# Redesigning a minibinder for a PAS domain-containing protein

The target is a PAS domain-containing protein from Neorhizobium alkalisoli.

Target sequence: MGIQAIFQPDLSQLGMYAFDVCANKLIGDSAFANIHGLPVDKAANGLSIEFIINRIVDGDRERTAKEVHTAILTGAFIQSQFRVKTESGELKHVGWFGRCLHDADGMPTQFTGGVFDQSKGFVGRH

Starting binder sequence: MTPSEERAERLEEILAEYERLIDAAEALGGEGAEELAVYQFFSFLKRIQYRYVKRLIRRERAQ

Structure prediction before any mutation:
């Protein structure tokens, strides 16, 4: 008999992030850092978007760049996923969602949302 | 030199760096490049950030 529904207690941490588009500064909480395989202090001090994109594996990088680009242009809510390769070579599966706000002049300001461990999403129904 | 003018000069240095980054990204994305969308995205963002820094410079220099 196979395991049904959620057999791993879904303790997937929900990490939160805020990307200040104009300052090119993304901050994330400790759950964000753990999900990405980053030191907590790096995520808290701020990361460039290039740093984030360049850690994404080759197979996901162009698609993710297009997704974020469109989300910034439109301000529409987006949900997606990508894989990152950590400094140790470990592969981490990141699910994410968010949206970009714009000011009255149409300039992007804050892109905020959450991340979660997507690796459990490949396990489930049998 | 005033603190405001010193900040404006630091911001001008940032603008010059952004111009170089935009040029580099567009050159890489324009040469039949692998990861074209990545370089287009980086250039797009840097152009937004460039415009924002110019706005900050205007504020610093409005005395």

Every structure and outcome here is a computer prediction, and none comes from a laboratory measurement.

## Step 1: Leu45Gly and Lys46Ala

Leu45Gly with Lys46Ala is predicted to destabilize the complex greatly compared with the starting binder, our first baseline. Binder Leu45 rests against target Ile49, while binder Lys46 forms a salt bridge with target Glu50. The substitutions remove both side chains' reach, and the variant has no reliable modelled position on the target. Glycine may also loosen the binder's second helix, which carries the interface.

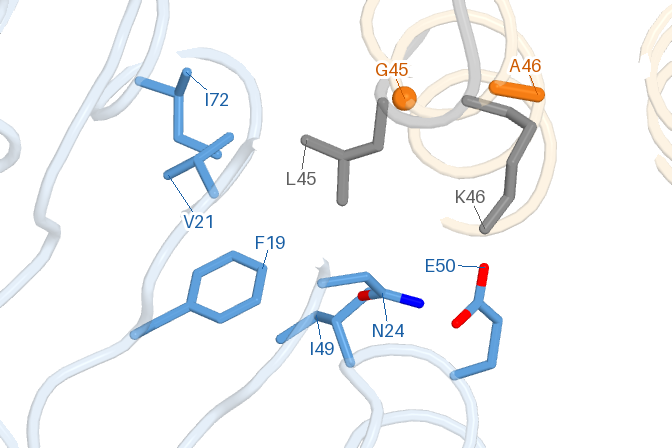
Leu45Gly and Lys46Ala overlaid on the baseline pose, with old side chains gray, new ones orange, and target residues, including Ile49 and Glu50, blue. Throughout, dashed lines are the polar contacts of just the one model drawn; the discussion ignores those that don't recur across predictions.

## Step 2: Phe41Ser, Phe44Leu and Arg51Thr

Placed in the baseline, Phe41Ser, Phe44Leu and Arg51Thr seem highly unfavorable to predicted binding. The binder's original phenylalanines cover a largely hydrophobic patch that includes target Ile53, Val68, Ile72 and Leu73, and its Arg51 lies against target Met107. No convincing arrangement emerges for the variant, perhaps because small, polar serine leaves much of that patch uncovered.

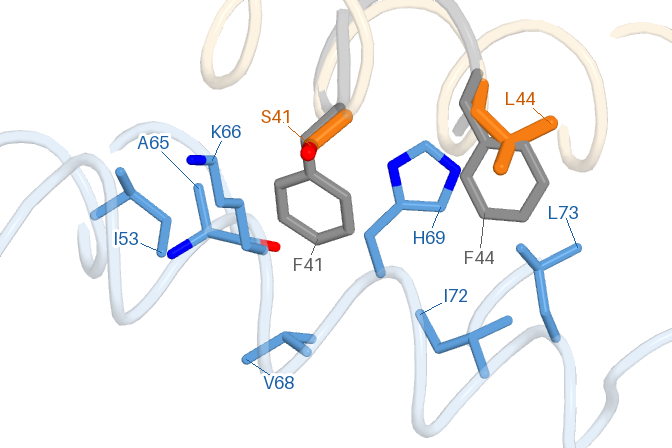
Phe41Ser and Phe44Leu overlaid on the baseline pose, near target Ile53, His69, Ile72 and Leu73.

## Step 3: Glu35Ile, Leu36Ala and Phe41Ile

Glu35Ile, Leu36Ala and Phe41Ile are expected to impair binding severely. In the baseline, binder Glu35 pairs with target Arg61, and binder Leu36 makes a backbone hydrogen bond to target Glu62. Isoleucine cannot supply that salt bridge, and at position 41 its branched shape may fit poorly. The variant's placement is too uncertain to test either idea.

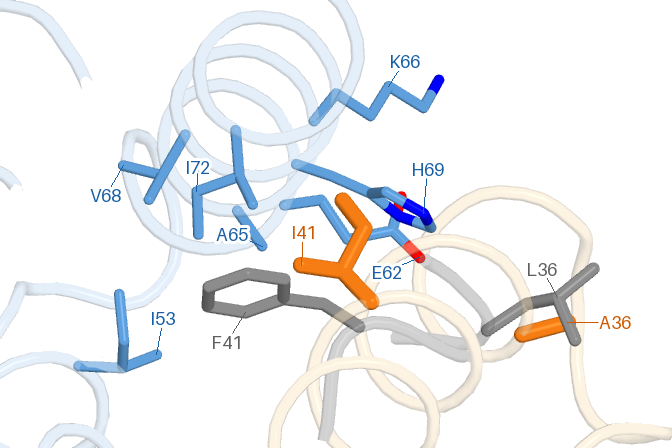
Phe41Ile and Leu36Ala overlaid on the baseline pose, near target Glu62, Ala65 and Val68.

## Step 4: Glu35Ile, Phe42His and Leu45Trp

The variant with Glu35Ile, Phe42His and Leu45Trp is modelled as far less able to bind. Binder Phe42 originally lies across target Glu50 and Ile53, and histidine offers a more polar surface there. Tryptophan may crowd the space beside target Ile49, and the charge facing target Arg61 is again removed. These remain guesses, since no dependable complex emerges.

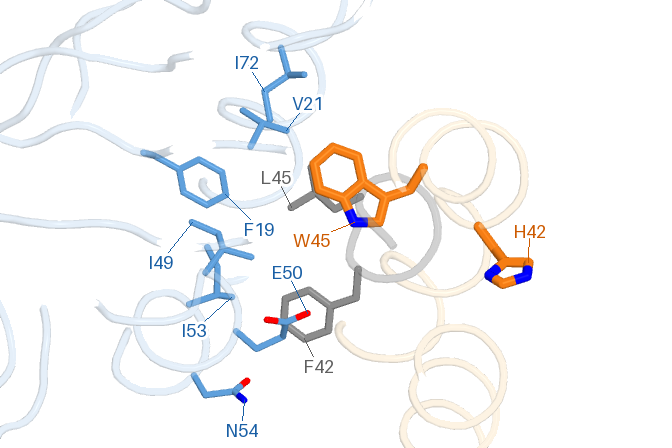
Leu45Trp and Phe42His overlaid on the baseline pose, near target Ile49, Glu50 and Ile53.

## Step 5: Phe44Asn and Tyr52Phe

The computed outcome of Phe44Asn with Tyr52Phe is a much less stable complex. Binder Phe44 covers target His69, Ile72 and Leu73, while binder Tyr52 meets target Cys22. The new contacts cannot be read reliably. Putting an amide against hydrophobic residues is the more drastic change, although losing the tyrosine hydroxyl could also matter.

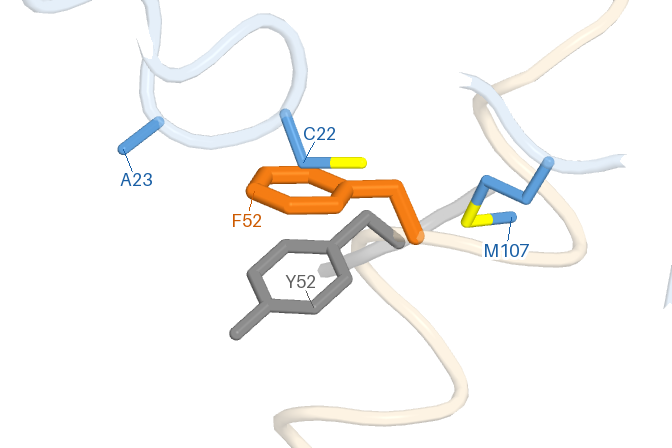
Tyr52Phe overlaid on the baseline pose, near target Cys22, Ala23 and Met107.

## Step 6: Glu35Tyr and Lys46Asn

Glu35Tyr and Lys46Asn appear very unfavorable to predicted binding. The original side chains form salt bridges with target Arg61 and Glu50, respectively, which neither neutral replacement can do. Asparagine also tends to suit helices poorly. With no trustworthy placement for the variant, the cause stays open, and the starting binder remains the baseline.

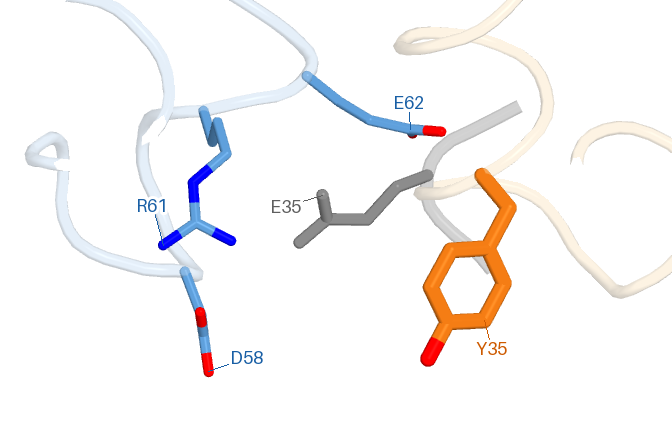
Glu35Tyr overlaid on the baseline pose, near target Asp58, Arg61 and Glu62.

## Step 7: Arg10Glu and Lys46Leu

Arg10Glu with Lys46Leu is predicted to improve binding, and the pair joins the baseline. Binder position 10, in the first helix, has no persistent target contact before or after. Binder Leu46 gives up the salt bridge to target Glu50 without finding another partner, so that bridge appears dispensable here.

Elsewhere, binder Ile48 gains contact with target Val21, and binder Gln49 loses contact with target Asn24. These shifts do not clearly explain the gain.

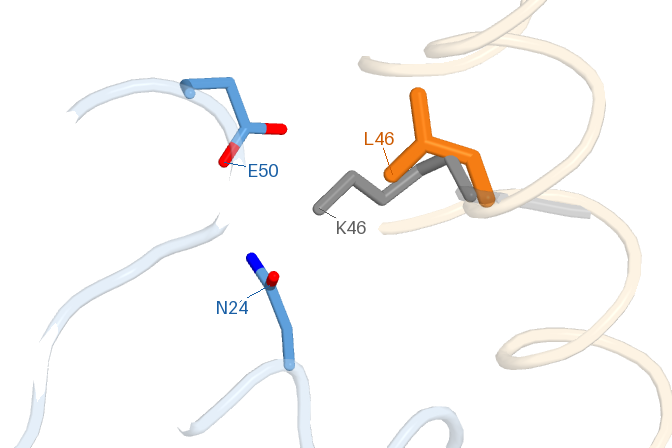
Lys46Leu with target Asn24 and Glu50.

## Step 8: Glu35Pro and Ala37Lys

Glu35Pro and Ala37Lys are expected to leave the binder much less able to bind. Binder Pro35 loses the salt bridge to target Arg61 and a backbone hydrogen bond to target Glu62. Binder Lys37 keeps alanine's hold on target Glu62 but loses contact with target Lys66. Proline lacks a backbone amide hydrogen and may reshape this stretch, as another hydrogen bond to target Glu62 moves from binder Leu36 to Val38.

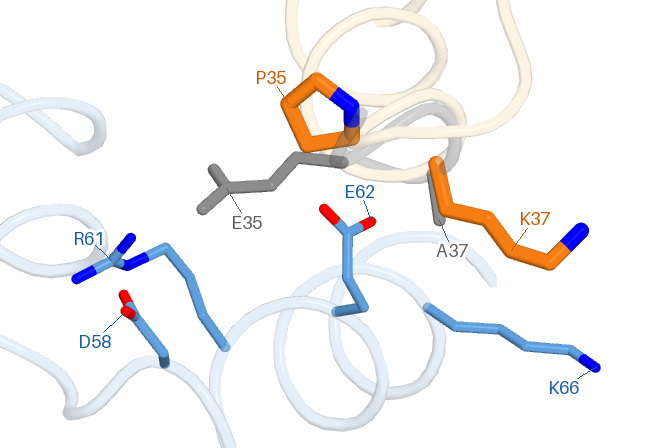
Ala37Lys and Glu35Pro with target Arg61, Glu62 and Lys66.

## Step 9: Ile14Lys, Ala33Glu and Glu34Val

Together, Ile14Lys, Ala33Glu and Glu34Val destabilize the modelled complex. Binder positions 14 and 33 make no lasting target contact in either form, and position 34 loses only a glancing touch with target Glu62. The contacts offer little explanation.

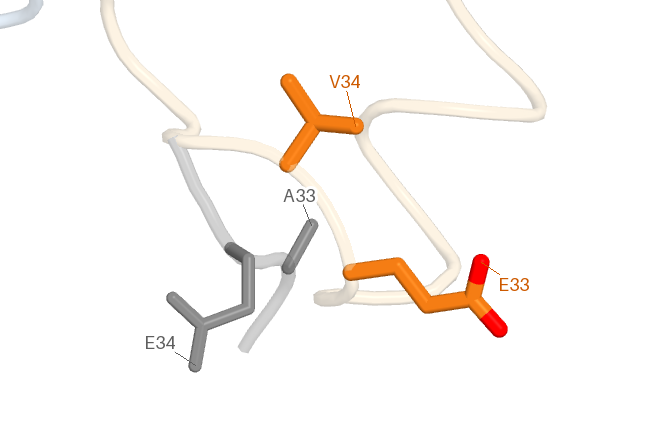
Glu34Val and Ala33Glu, with no target residue near enough to be drawn.

## Step 10: Glu34Asn and Phe41Leu

In the baseline, Glu34Asn and Phe41Leu seem unfavorable to predicted binding. Binder Asn34 grazes target Glu62, as glutamate does. Binder Leu41 still meets target Ile53, Ala65, Val68 and His69, but no longer reaches Ile49 or Ile72. Either the reduced coverage or the missing charge could contribute, and this pair cannot separate them.

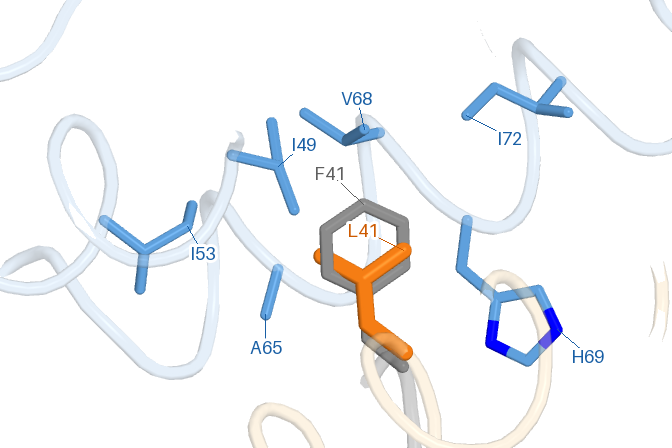
Phe41Leu with target Ile49, Ile53, Val68 and Ile72.

## Step 11: Val38Ala and Phe41Tyr

Val38Ala with Phe41Tyr is predicted to impair binding sharply. Binder Val38 sits against target Arg61 and Glu62, and alanine offers less surface there. Tyrosine brings a hydroxyl into the mostly nonpolar site around target Ile53 and Val68, where burial could be costly. The variant settles into no credible position, so both explanations are tentative.

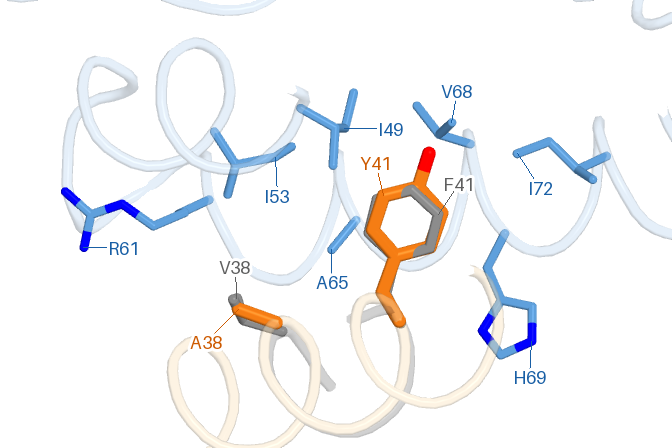
Phe41Tyr and Val38Ala overlaid on the baseline pose, near target Ile53, Arg61 and Val68.

## Step 12: Ile14Lys, Leu21Arg and Phe41Leu

The variant with Ile14Lys, Leu21Arg and Phe41Leu is modelled as better able to bind, and becomes the baseline. Binder positions 14 and 21 acquire positive charges in the first helix without engaging the target. Binder Leu41 makes the same reduced contacts as in step 10, so leucine can evidently serve here.

Meanwhile, binder Glu35 lets go of the target, and binder Glu34 settles against target Arg61 and the similarly charged Asp58. Since Ile14Lys and Phe41Leu each fare worse in variants that replace Glu34, this glutamate may be worth keeping.

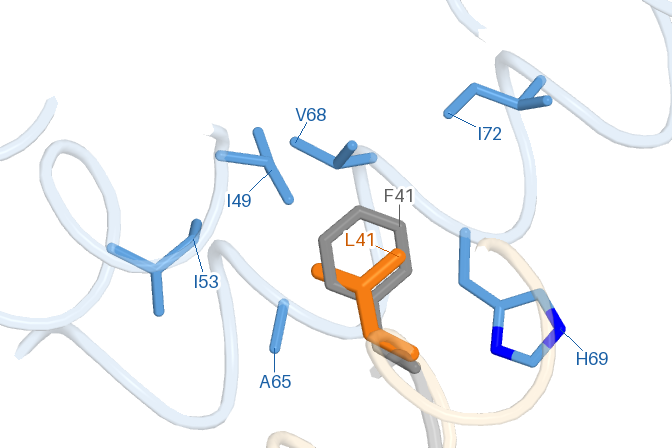
Phe41Leu with target Ile53, Ala65, Val68 and His69.

## Step 13: Glu35Ala and Phe44Met

Glu35Ala with Phe44Met leaves the computed stability about unchanged, and neither is carried forward. Binder Glu35 has already disengaged, so alanine presumably costs little. Binder Met44 covers target His69, Ile72 and Leu73 as phenylalanine does, suggesting that a flexible hydrophobic chain can stand in for the ring.

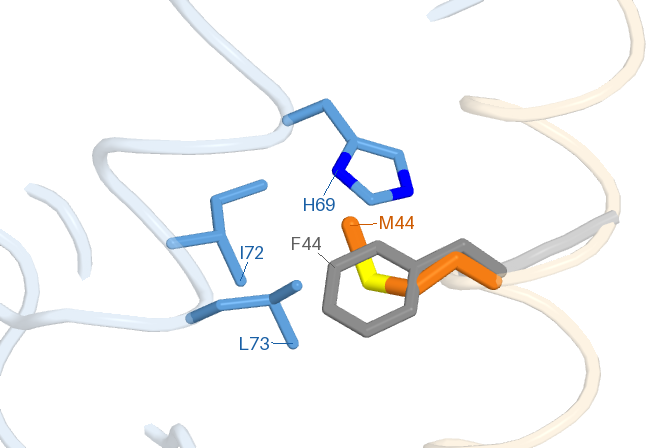
Phe44Met with target His69, Ile72 and Leu73.

## Step 14: Asp23Glu and Leu45Val

Asp23Glu and Leu45Val appear favorable to predicted binding, and both enter the baseline. Binder Val45 keeps leucine's contact with target Ile49 and adds target Asn24, while binder Ile48 now reaches target Cys22. A compact hydrophobic side chain may let the helix sit more snugly. Binder position 23 has no lasting target contact either way, but glutamate generally suits helices better than aspartate and could share the credit.

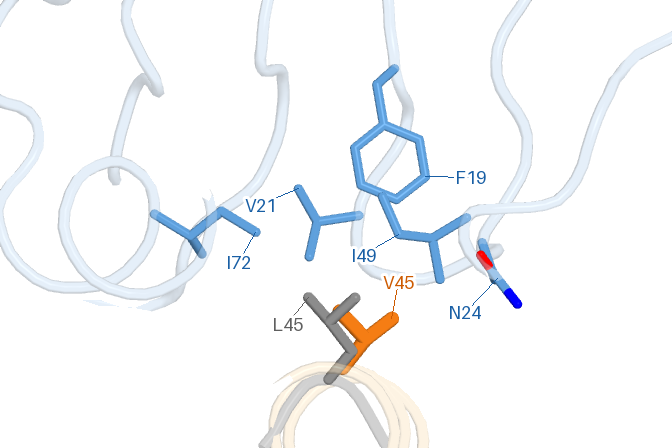
Leu45Val with target Val21, Asn24 and Ile49.

## Step 15: Ile48Leu and Arg51Trp

Ile48Leu with Arg51Trp is expected to impair binding. Binder Leu48 keeps target Pro108 but trades target Val21 and Cys22 for Met107. Binder Arg51 hydrogen bonds to the backbone of target Asp105 and lies along target Met107, whereas tryptophan loses that bond and only brushes the methionine. Binder Tyr52 and Arg55 also lose target Met107, suggesting a looser fit at this end.

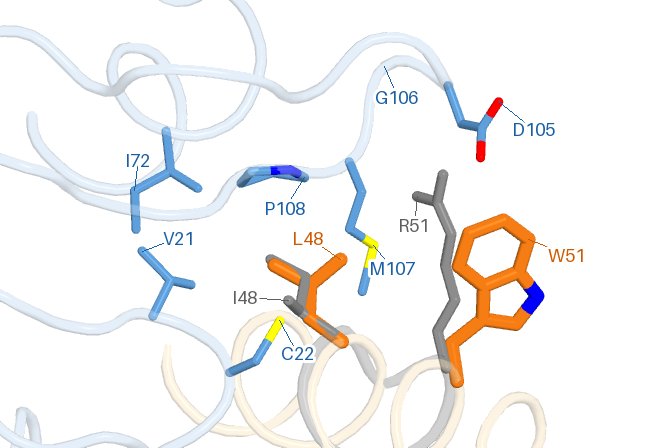
Ile48Leu and Arg51Trp with target Cys22, Asp105, Met107 and Pro108.

## Step 16: Phe44Tyr and Ile48Leu

Phe44Tyr and Ile48Leu are predicted to leave the binder less able to bind. Binder Tyr44 retains phenylalanine's partners, but binder Leu48 again misses target Cys22, and binder Tyr52 again parts from target Met107. The repetition points toward side-chain shape at position 48, though a cost from the added hydroxyl cannot be excluded.

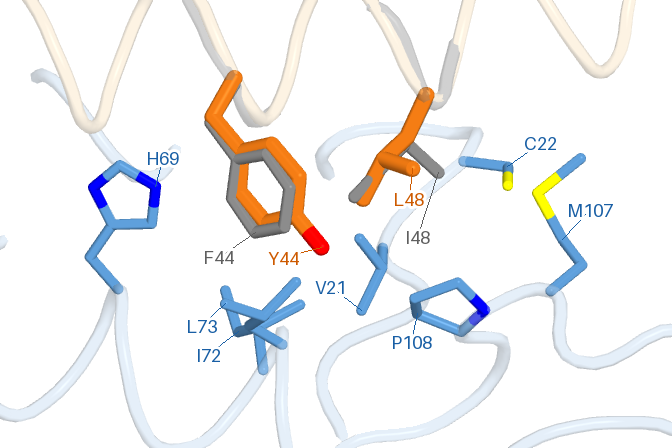
Ile48Leu and Phe44Tyr with target Val21, Cys22, His69 and Leu73.

## Step 17: Phe42Tyr and Phe44Thr

The modelled outcome of Phe42Tyr with Phe44Thr is a complex about as stable as before, so the baseline stands. Binder Tyr42 preserves the packing against target Ile49, Glu50 and Ile53 and adds a hydrogen bond to target Asn54. Binder Thr44 loses target Ile72 and Leu73 but stays against His69 and hydrogen bonds to it. The new polar contacts may offset the lost hydrophobic ones.

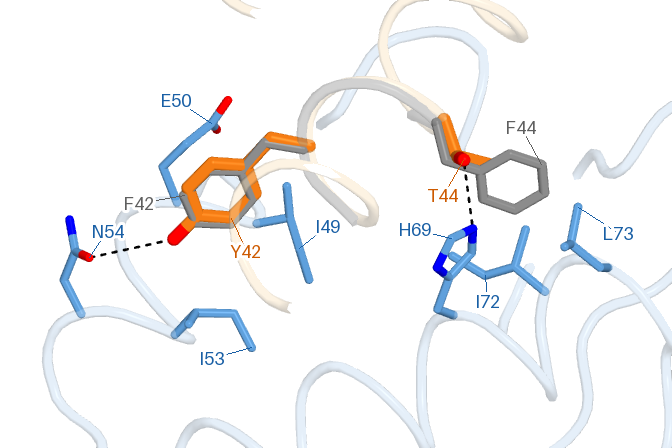
Phe42Tyr and Phe44Thr with target Ile53, Asn54, His69 and Ile72.

## Step 18: Glu34Tyr, Val38Trp and Ile48Leu

Added to the baseline, Glu34Tyr, Val38Trp and Ile48Leu seem strongly unfavorable to predicted binding. Binder Glu34 by now forms a salt bridge with target Arg61, while tyrosine merely skims target Asp58 and Glu62. Binder Trp38 keeps target Ile53 but also loses Arg61, and binder Leu48 holds only target Pro108. The bulkier residues may displace the helix, since binder Val45 loses target Ile49 too.

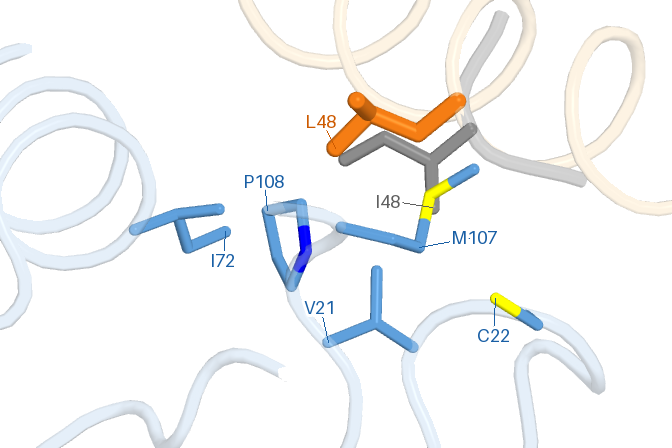
Ile48Leu with target Val21, Cys22 and Pro108.

## Step 19: Glu34Leu and Ile48Leu

Glu34Leu with Ile48Leu is expected to impair binding greatly. Binder Leu34 cannot pair with target Arg61 and only grazes target Glu62. Once more, binder Leu48 misses target Cys22 and binder Tyr52 loses target Met107. The setback exceeds those in steps 15 and 16, which retain binder Glu34, hinting that its salt bridge matters.

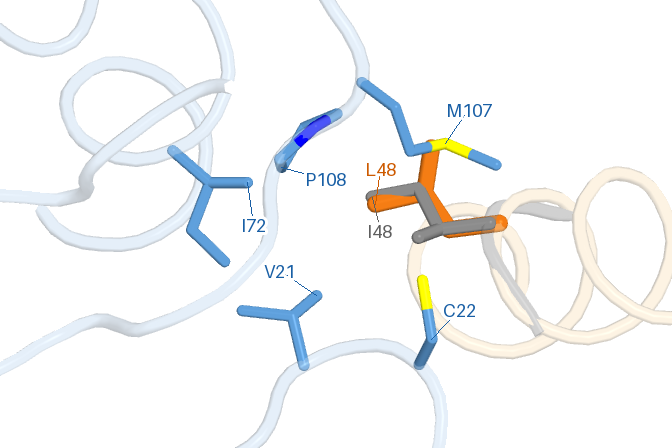
Ile48Leu with target Val21, Cys22, Met107 and Pro108.

## The resulting design

The best design is the baseline from step 14, predicted to bind far better than the starting binder. It carries Arg10Glu, Ile14Lys, Leu21Arg, Asp23Glu, Phe41Leu, Leu45Val and Lys46Leu.

Final binder sequence: MTPSEERAEELEEKLAEYERRIEAAEALGGEGAEELAVYQLFSFVLRIQYRYVKRLIRRERAQ

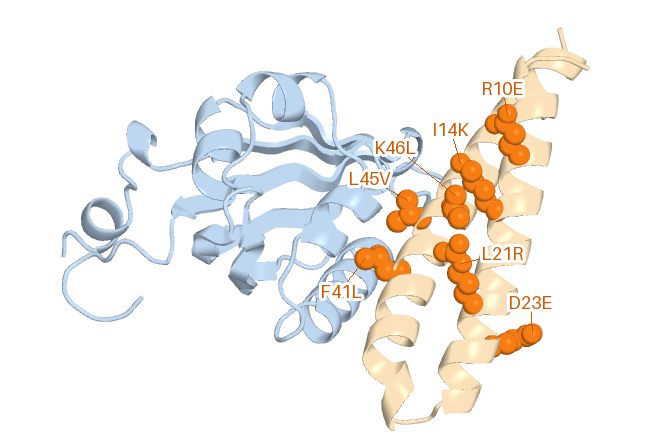
The whole final complex, with the target pale blue, the binder pale orange, and side chains that differ from the start as orange spheres.

## What this target wants from a binder

The predictions favor a helix with a hydrophobic middle and charged contacts at both ends. Because substitutions always come in groups here, the preference at any single position is an inference, and changes away from the interface may contribute to each gain.

In the middle, binder Leu41 occupies the patch around target Ile53, Ala65 and Val68, supported by binder Val38 and an aromatic ring at 42. Compact valine suits position 45, beside target Ile49, and isoleucine suits 48, against target Val21, Cys22 and Pro108. Binder position 44 accepts phenylalanine or methionine, and threonine when accompanied by Tyr42.

At one end, the predictions favor binder Glu34 opposite target Arg61. At the other, binder Arg51 and Arg55 engage the target loop containing Asp103, Asp105 and Met107, while binder Tyr52 covers target Cys22 and Met107. The starting salt bridges from binder positions 35 and 46 appear dispensable in the final design.

The substitutions to avoid, judging from the combinations that fare poorly, are serine, isoleucine or tyrosine at 41, glycine or tryptophan at 45, proline at 35, leucine at 48, and uncharged replacements for Glu34.